Biochemist: The target is a bacterial nucleoid-associated protein.

Target sequence: MSLKDKYDLVKKAKELQKKLRAEVVEVNAGAVNIVINGEQKVQSVNIDKAQIDVNNLEKLEREIKSALEQAVTKSQQIAANIAKGMGLGF

Starting binder: RRRLRRRIIEVARRFLRLLRLQGPRFRGLARRFERYIRDFERDPSSARPLAQAALEILIAISRNTGDIRVFLDFAELADELVRAVRRFLADAQ

Modelled complex:
Amino acid sequence: MSLKDKYDLVKKAKELQKKLRAEVVEVNAGAVNIVINGEQKVQSVNIDKAQIDVNNLEKLEREIKSALEQAVTKSQQIAANIAKGMGLGF
Amino acid sequence: RRRLRRRIIEVARRFLRLLRLQGPRFRGLARRFERYIRDFERDPSSARPLAQAALEILIAISRNTGDIRVFLDFAELADELVRAVRRFLADAQ
């Protein structure tokens, strides 16, 4: 088997990476909005000032944590779905 | 030609380092891959087996990792290695 024949998985990986970069996911948790792509690269973070209680920053910290957890989970799900559609099992 | 040989060794050792970071599950694969690197260092005509070993390891990673980012990291290094080996072999003709 030639190097060319074995290289097919690398070509699929490059195609997968390109598709993951193009897919964006938006999550909201209370005051916090995060946009992340399928490579788990954060595109934007926005905080709604109207929802901030400066006397209760613990609430904002929980919302940030929740938004980050949701963003990672959704990014992983989309990445897995795209990989599966390309014949890759993750 | 000397630059391509050095490039191959550099990329292959980066691939080996990443493989060692995956933990003891891949230790046997890491030992085998290091042997291919040493064979190439001793005899550059063994460039093709080194590239083939990296691609076989990439297949094993794709089947045994649950982390797409790990897979993509390995695929990038395998691509760099195969490209460098292809240039190296073409230059030898």

Structural biologist: Every structure and binding outcome here comes from computation, and none from measurement.

Biochemist: What does F71M do? Phe71, in the binder's fourth helix, rests against the target's Leu9, Ala13 and Phe90.

Structural biologist: Predicted binding is much weaker. Methionine keeps Ala13 and Phe90 but loses Leu9, while the binder's Leu55 picks up the target's Tyr7. A flexible chain probably fills this hydrophobic patch less well than a broad, rigid ring. The starting design remains the baseline.

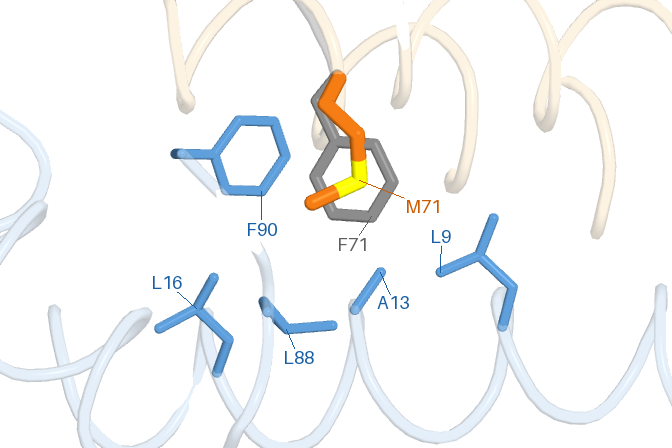
F71M beside the target's Leu9, Ala13 and Phe90, with the old side chain in gray, the new one in orange and target residues in blue. The close-ups each come from a single predicted structure, whose polar contacts are dashed; the text goes by what most predictions agree on, which may be fewer bonds.

Biochemist: And A78Q? The binder's Ala78, in the same helix, only grazes the target's Val10.

Structural biologist: It is expected to hurt badly, so we keep alanine. The complex cannot be modelled with confidence, leaving no new contacts to interpret. There may be too little room for a longer, polar side chain beside Val10.

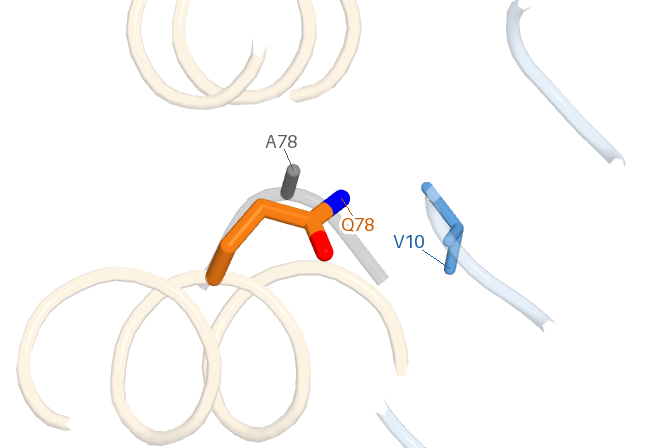
A78Q with the target's Val10.

Biochemist: What about R69L? Arg69, also in the binder's fourth helix, lies against the target's Gln40.

Structural biologist: Predicted affinity rises, and this mutant becomes the baseline. Leucine contacts Glu39 as well as Gln40 in that target loop, and the binder's Thr65 now meets the target's Phe90. Arginine showed no salt bridge here, so a compact nonpolar group may sit better against the carbon portions of those polar side chains.

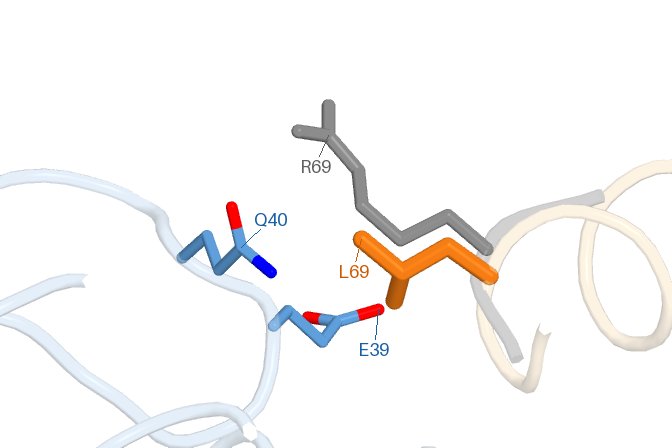
R69L with the target's Glu39 and Gln40.

Biochemist: With Leu69 in place, how does F71Y fare? It adds a hydroxyl to the binder ring that touches the target's Leu9, Ala13 and Phe90.

Structural biologist: It is predicted to bind more weakly, and we leave it behind. Tyrosine hydrogen-bonds to the target backbone at Leu9 and Ala13 and touches Ala13, Leu16 and Phe90, but its nonpolar contact with Leu9 is gone. Elsewhere, the binder's Glu56 settles against the target's Lys6, while its Gln52 loses a hydrogen bond to the target's Met1 backbone. The new bonds probably do not repay the cost of burying a hydroxyl and disturbing the fit.

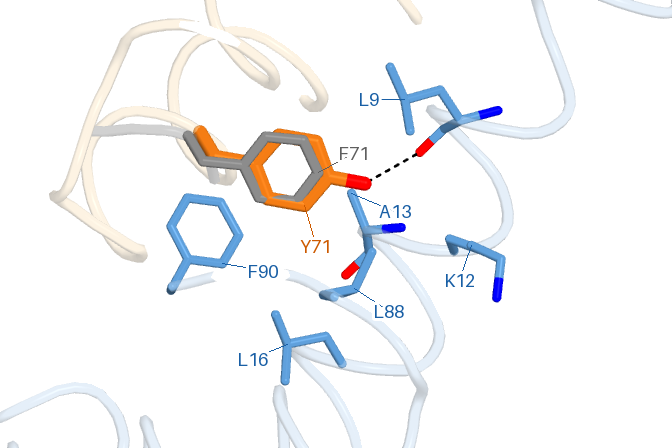
F71Y with the target's Leu9, Ala13, Leu16 and Phe90.

Biochemist: Then F71L, putting an aliphatic side chain in place of the ring at the target's Leu9, Ala13 and Phe90?

Structural biologist: Predicted affinity falls sharply, so Phe71 stays. Leucine makes no lasting contact with the target. The binder's Glu56 again settles against the target's Lys6, but Arg48 and Ala51 lose the target's Leu3, and Gln52 loses its bond to Met1. Taken together, the substitutions suggest that the site needs phenylalanine's reach and flat, wholly nonpolar ring.

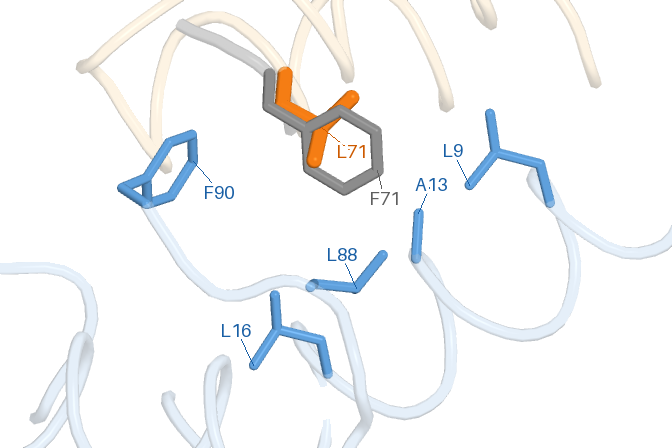
F71L with the target's Leu9, Ala13 and Phe90.

Biochemist: What happens with R86S? Arg86, late in the binder's fourth helix, brushes the target's Leu3, Lys4 and Tyr7.

Structural biologist: Predicted binding is about the same, and the baseline stands. Serine has no persistent contact, and the binder's Gln52 loses its hydrogen bond to the target's Met1. Both that bond and the arginine's glancing contacts seem dispensable.

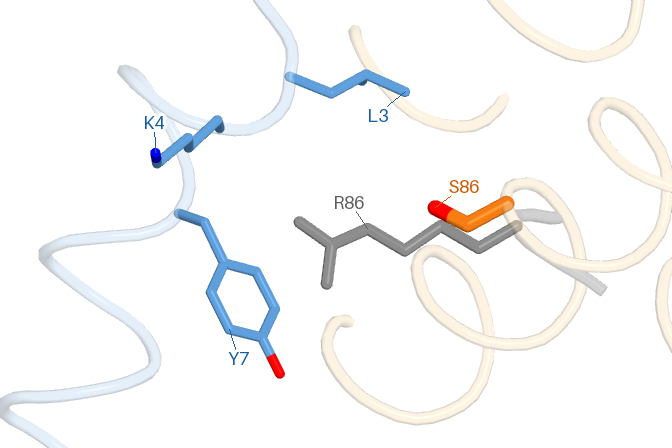
R86S with the target's Leu3, Lys4 and Tyr7.

Biochemist: How about Q52E? Gln52, in the binder's third helix, makes that bond to the target's Met1 backbone and leans on Leu3.

Structural biologist: Predicted affinity hardly moves, so we retain glutamine. Glutamate only skims the target's Met1, Leu3 and Lys6. A nearby lysine might seem a natural partner, but no salt bridge appears.

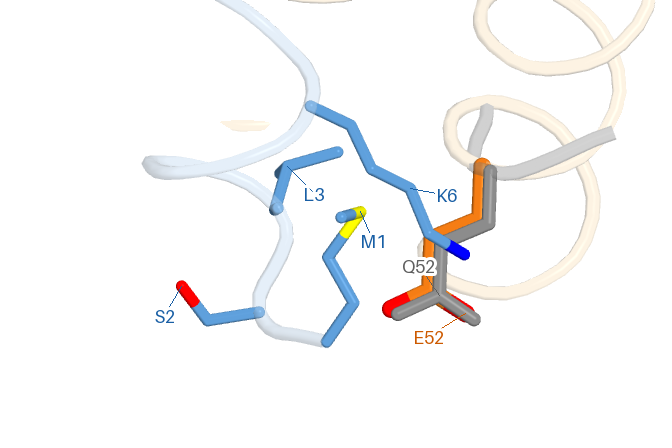
Q52E with the target's Met1, Leu3 and Lys6.

Biochemist: And S62Q? Ser62, in the binder's third helix, makes only faint contact with the target's Leu9, Gly89 and Phe90.

Structural biologist: Predicted binding is stronger, making R69L/S62Q the baseline. Glutamine lies against Leu9 and Phe90 and hydrogen-bonds to the Gly89 backbone. It probably spans a gap that serine is too short to fill, its methylenes covering nonpolar surface while its amide finds a polar partner.

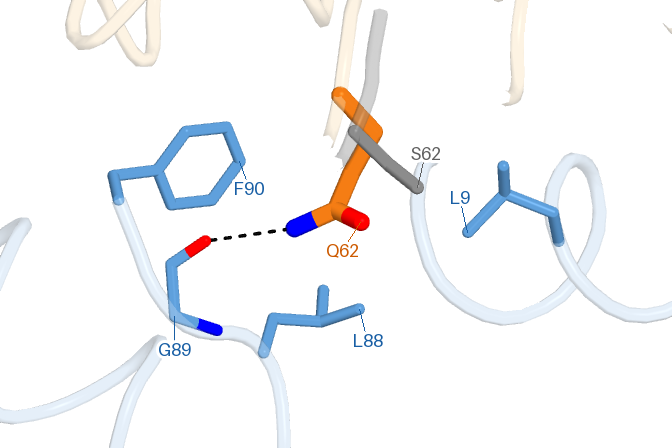
S62Q with the target's Leu9, Gly89 and Phe90.

Biochemist: What does Q52S do on this baseline, where the binder's Gln52 rests on the target's Leu3?

Structural biologist: It is expected neither to help nor to hurt, and Gln52 stays. Serine trades the Leu3 contact for a hydrogen bond to the target's Lys6. With glutamate also tolerated, this position seems to accept varied polar side chains.

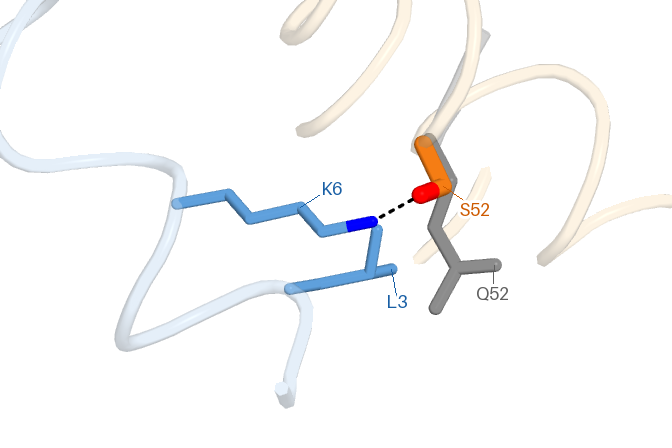
Q52S with the target's Leu3 and Lys6.

Biochemist: What of R32A? Arg32, in the binder's second helix, has no regular contact with the target.

Structural biologist: Predicted affinity is essentially unchanged, as is our baseline. Alanine makes no contact either, so the lost charge is probably too remote to matter.

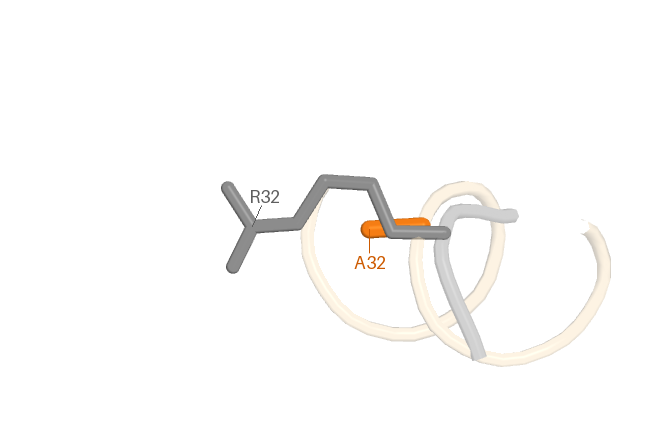
R32A, with no target residue close enough to draw.

Biochemist: And D73E? Asp73 is in the binder's fourth helix but does not engage the target.

Structural biologist: The mutant is predicted to bind about as tightly, and we keep aspartate. Glutamate preserves the charge and adds a methylene, yet still finds no partner on the target.

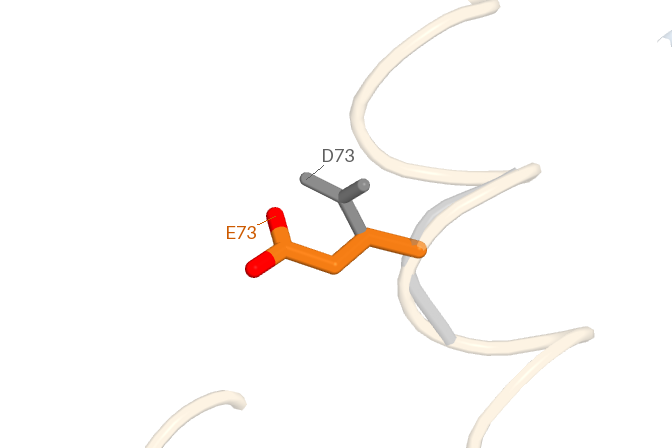
D73E, with no target residue near enough to show.

Biochemist: How does L89V fare? The binder's Leu89, toward the end of that helix, has no settled target contact.

Structural biologist: There is no appreciable change in predicted binding, so leucine stays. Valine also remains off the interface, which probably explains why its smaller, branched shape makes little difference.

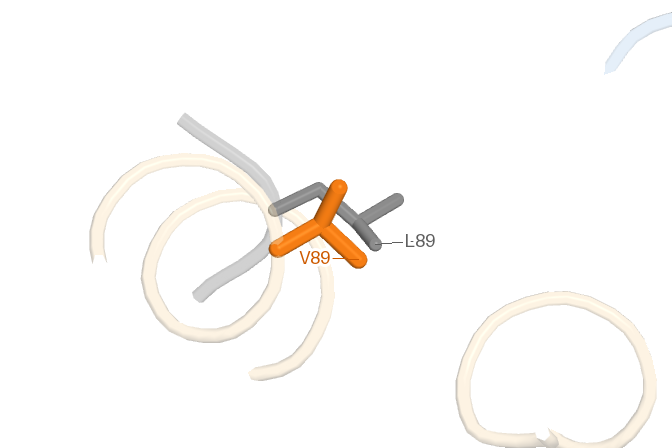
L89V, with no target residue in close range.

Biochemist: What about F33A? It removes a ring from the binder's second helix, one that does not engage the target.

Structural biologist: Predicted affinity holds level, and the baseline is kept. Alanine is likewise out of contact. Unlike Phe71, this ring seems unnecessary for the modelled interface, though that does not establish that the binder would fold as stably without it.

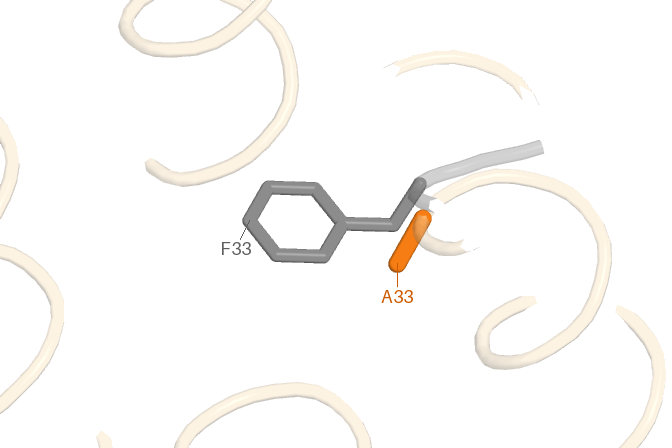
F33A, with no target residue close enough to appear.

Biochemist: And L72Y? Leu72, in the binder's fourth helix, nestles against the target's Ala13, Leu16 and Gln17.

Structural biologist: This mutant is predicted to bind far more weakly, so we discard it. Tyrosine touches Gln17 and hydrogen-bonds to it and to the target's Glu39, but gives up Ala13 and Leu16. The binder's Phe71 gains Leu16, while its Ile59 loses the target's Leu9 and its Leu69 loses Glu39. The ring is probably too bulky for leucine's niche, and the polar bonds do not appear to compensate.

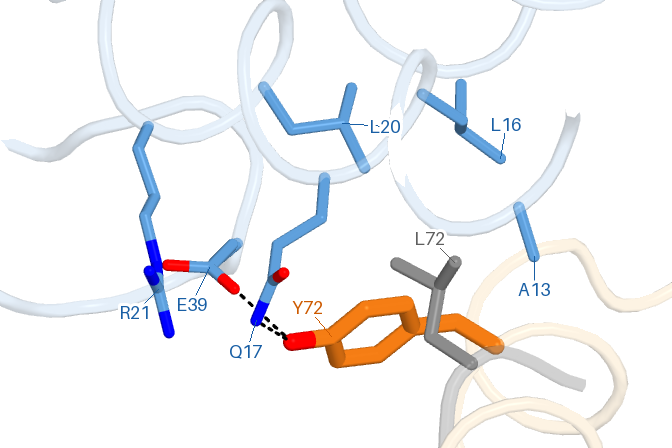
L72Y with the target's Ala13, Leu16, Gln17 and Glu39.

Biochemist: What does E10S do? Glu10, in the binder's first helix, has no consistent contact with the target.

Structural biologist: Predicted binding is much as before, and we retain glutamate. Serine is no more involved with the target, so the charge here seems to contribute little.

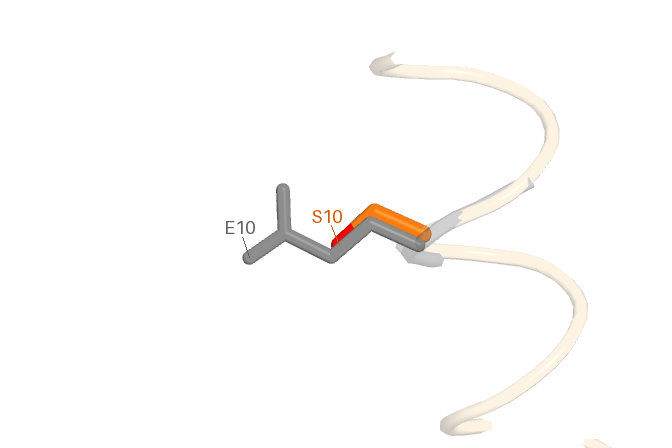
E10S, with no target residue nearby to draw.

Biochemist: How about R83H? Arg83, in the binder's fourth helix, puts a positive charge close to the target's Lys14.

Structural biologist: Predicted affinity stays roughly where it is, so Arg83 remains. Histidine removes the like-charge pairing and just brushes the target's Tyr7. The repulsion may be mild to begin with, since both long side chains can move and water can screen their charges.

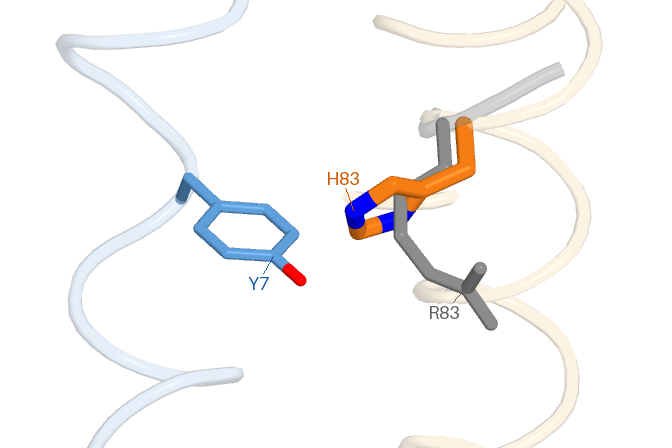
R83H with the target's Tyr7.

Biochemist: And I68M? Ile68, early in the binder's fourth helix, sits against the target's Ala79, Ala80 and Phe90.

Structural biologist: It is expected to hurt, and isoleucine stays. Methionine keeps Ala79 and Phe90 and reaches the target's Leu16 and Ala83, but loses Ala80, while the binder's Thr65 comes off Phe90. The contacts alone do not explain the result. Isoleucine's stiffer, branched shape may simply fit more snugly.

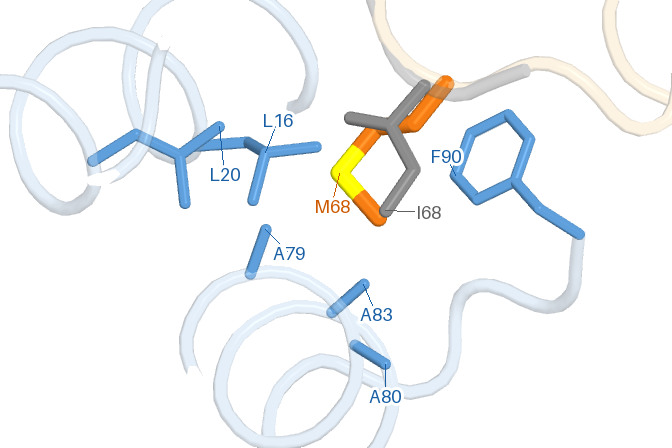
I68M with the target's Leu16, Ala79, Ala80, Ala83 and Phe90.

Biochemist: What happens with L72V, shortening the binder side chain that meets the target's Ala13, Leu16 and Gln17?

Structural biologist: Predicted binding is weaker, though the drop is smaller than with tyrosine, and we keep Leu72. Valine holds Leu16 and Gln17, and the binder's Phe71 gains Leu16, but valine does not reach Ala13. Both replacements lose that contact, suggesting that leucine has the size and shape to cover this patch.

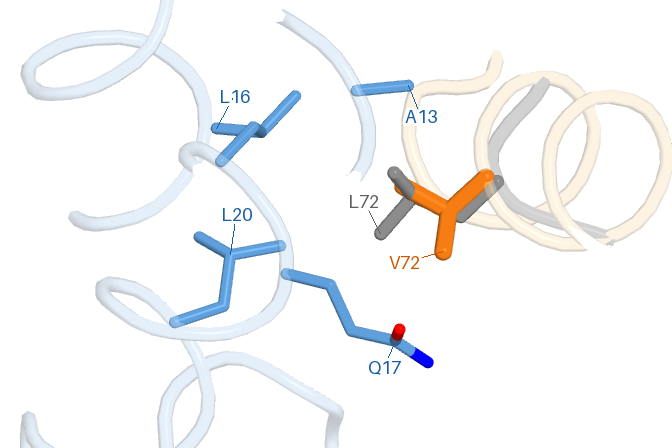
L72V with the target's Ala13, Leu16 and Gln17.

Biochemist: Which design is best overall?

Structural biologist: R69L/S62Q has a confidently modelled interface and is predicted to bind much more tightly than the starting design.

Its sequence: RRRLRRRIIEVARRFLRLLRLQGPRFRGLARRFERYIRDFERDPSSARPLAQAALEILIAIQRNTGDILVFLDFAELADELVRAVRRFLADAQ

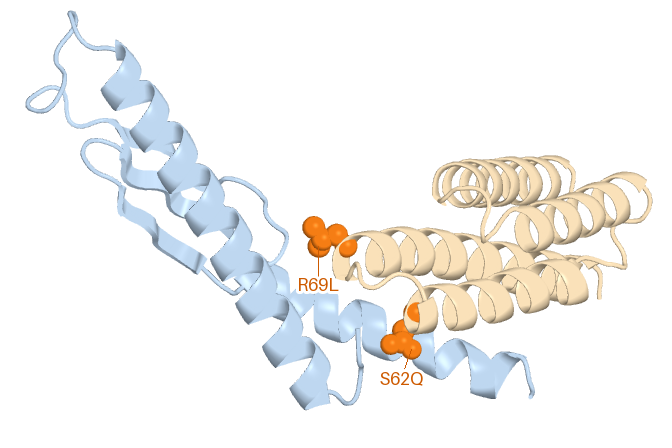
The whole final complex, with the target in pale blue, the binder in pale orange and the side chains that differ from the start as orange spheres.

Biochemist: So what does this target want from a binder?

Structural biologist: The predictions favor closely fitted nonpolar side chains on the binder's fourth helix. Phe71 supplies an aromatic ring for the target's Leu9, Ala13 and Phe90. Leu72 provides a medium-sized aliphatic group for Ala13, Leu16 and Gln17, and branched Ile68 suits Ala79, Ala80 and Phe90. Beside these, the models prefer leucine at binder position 69, against the target's Glu39 and Gln40, and glutamine at 62, long enough to reach Leu9, Phe90 and the Gly89 backbone.

The modelled interface also has the binder's Leu55, Leu58, Ile59 and Val82 along the target's Lys6, Tyr7 and Leu9. The binder's Glu56 and Asp79 form salt bridges with the target's Lys6 and Lys14, respectively. None of these binder residues is varied here, so their importance is only inferred.

Binder positions 52, 83 and 86 tolerate the substitutions tried, as do those away from the interface. The predictions argue against enlarging the binder's Ala78 to glutamine, swapping Ile68 or Phe71 for flexible methionine, shrinking Phe71 or Leu72, and putting tyrosine at 71 or 72, where new hydrogen bonds come at the expense of the nonpolar fit.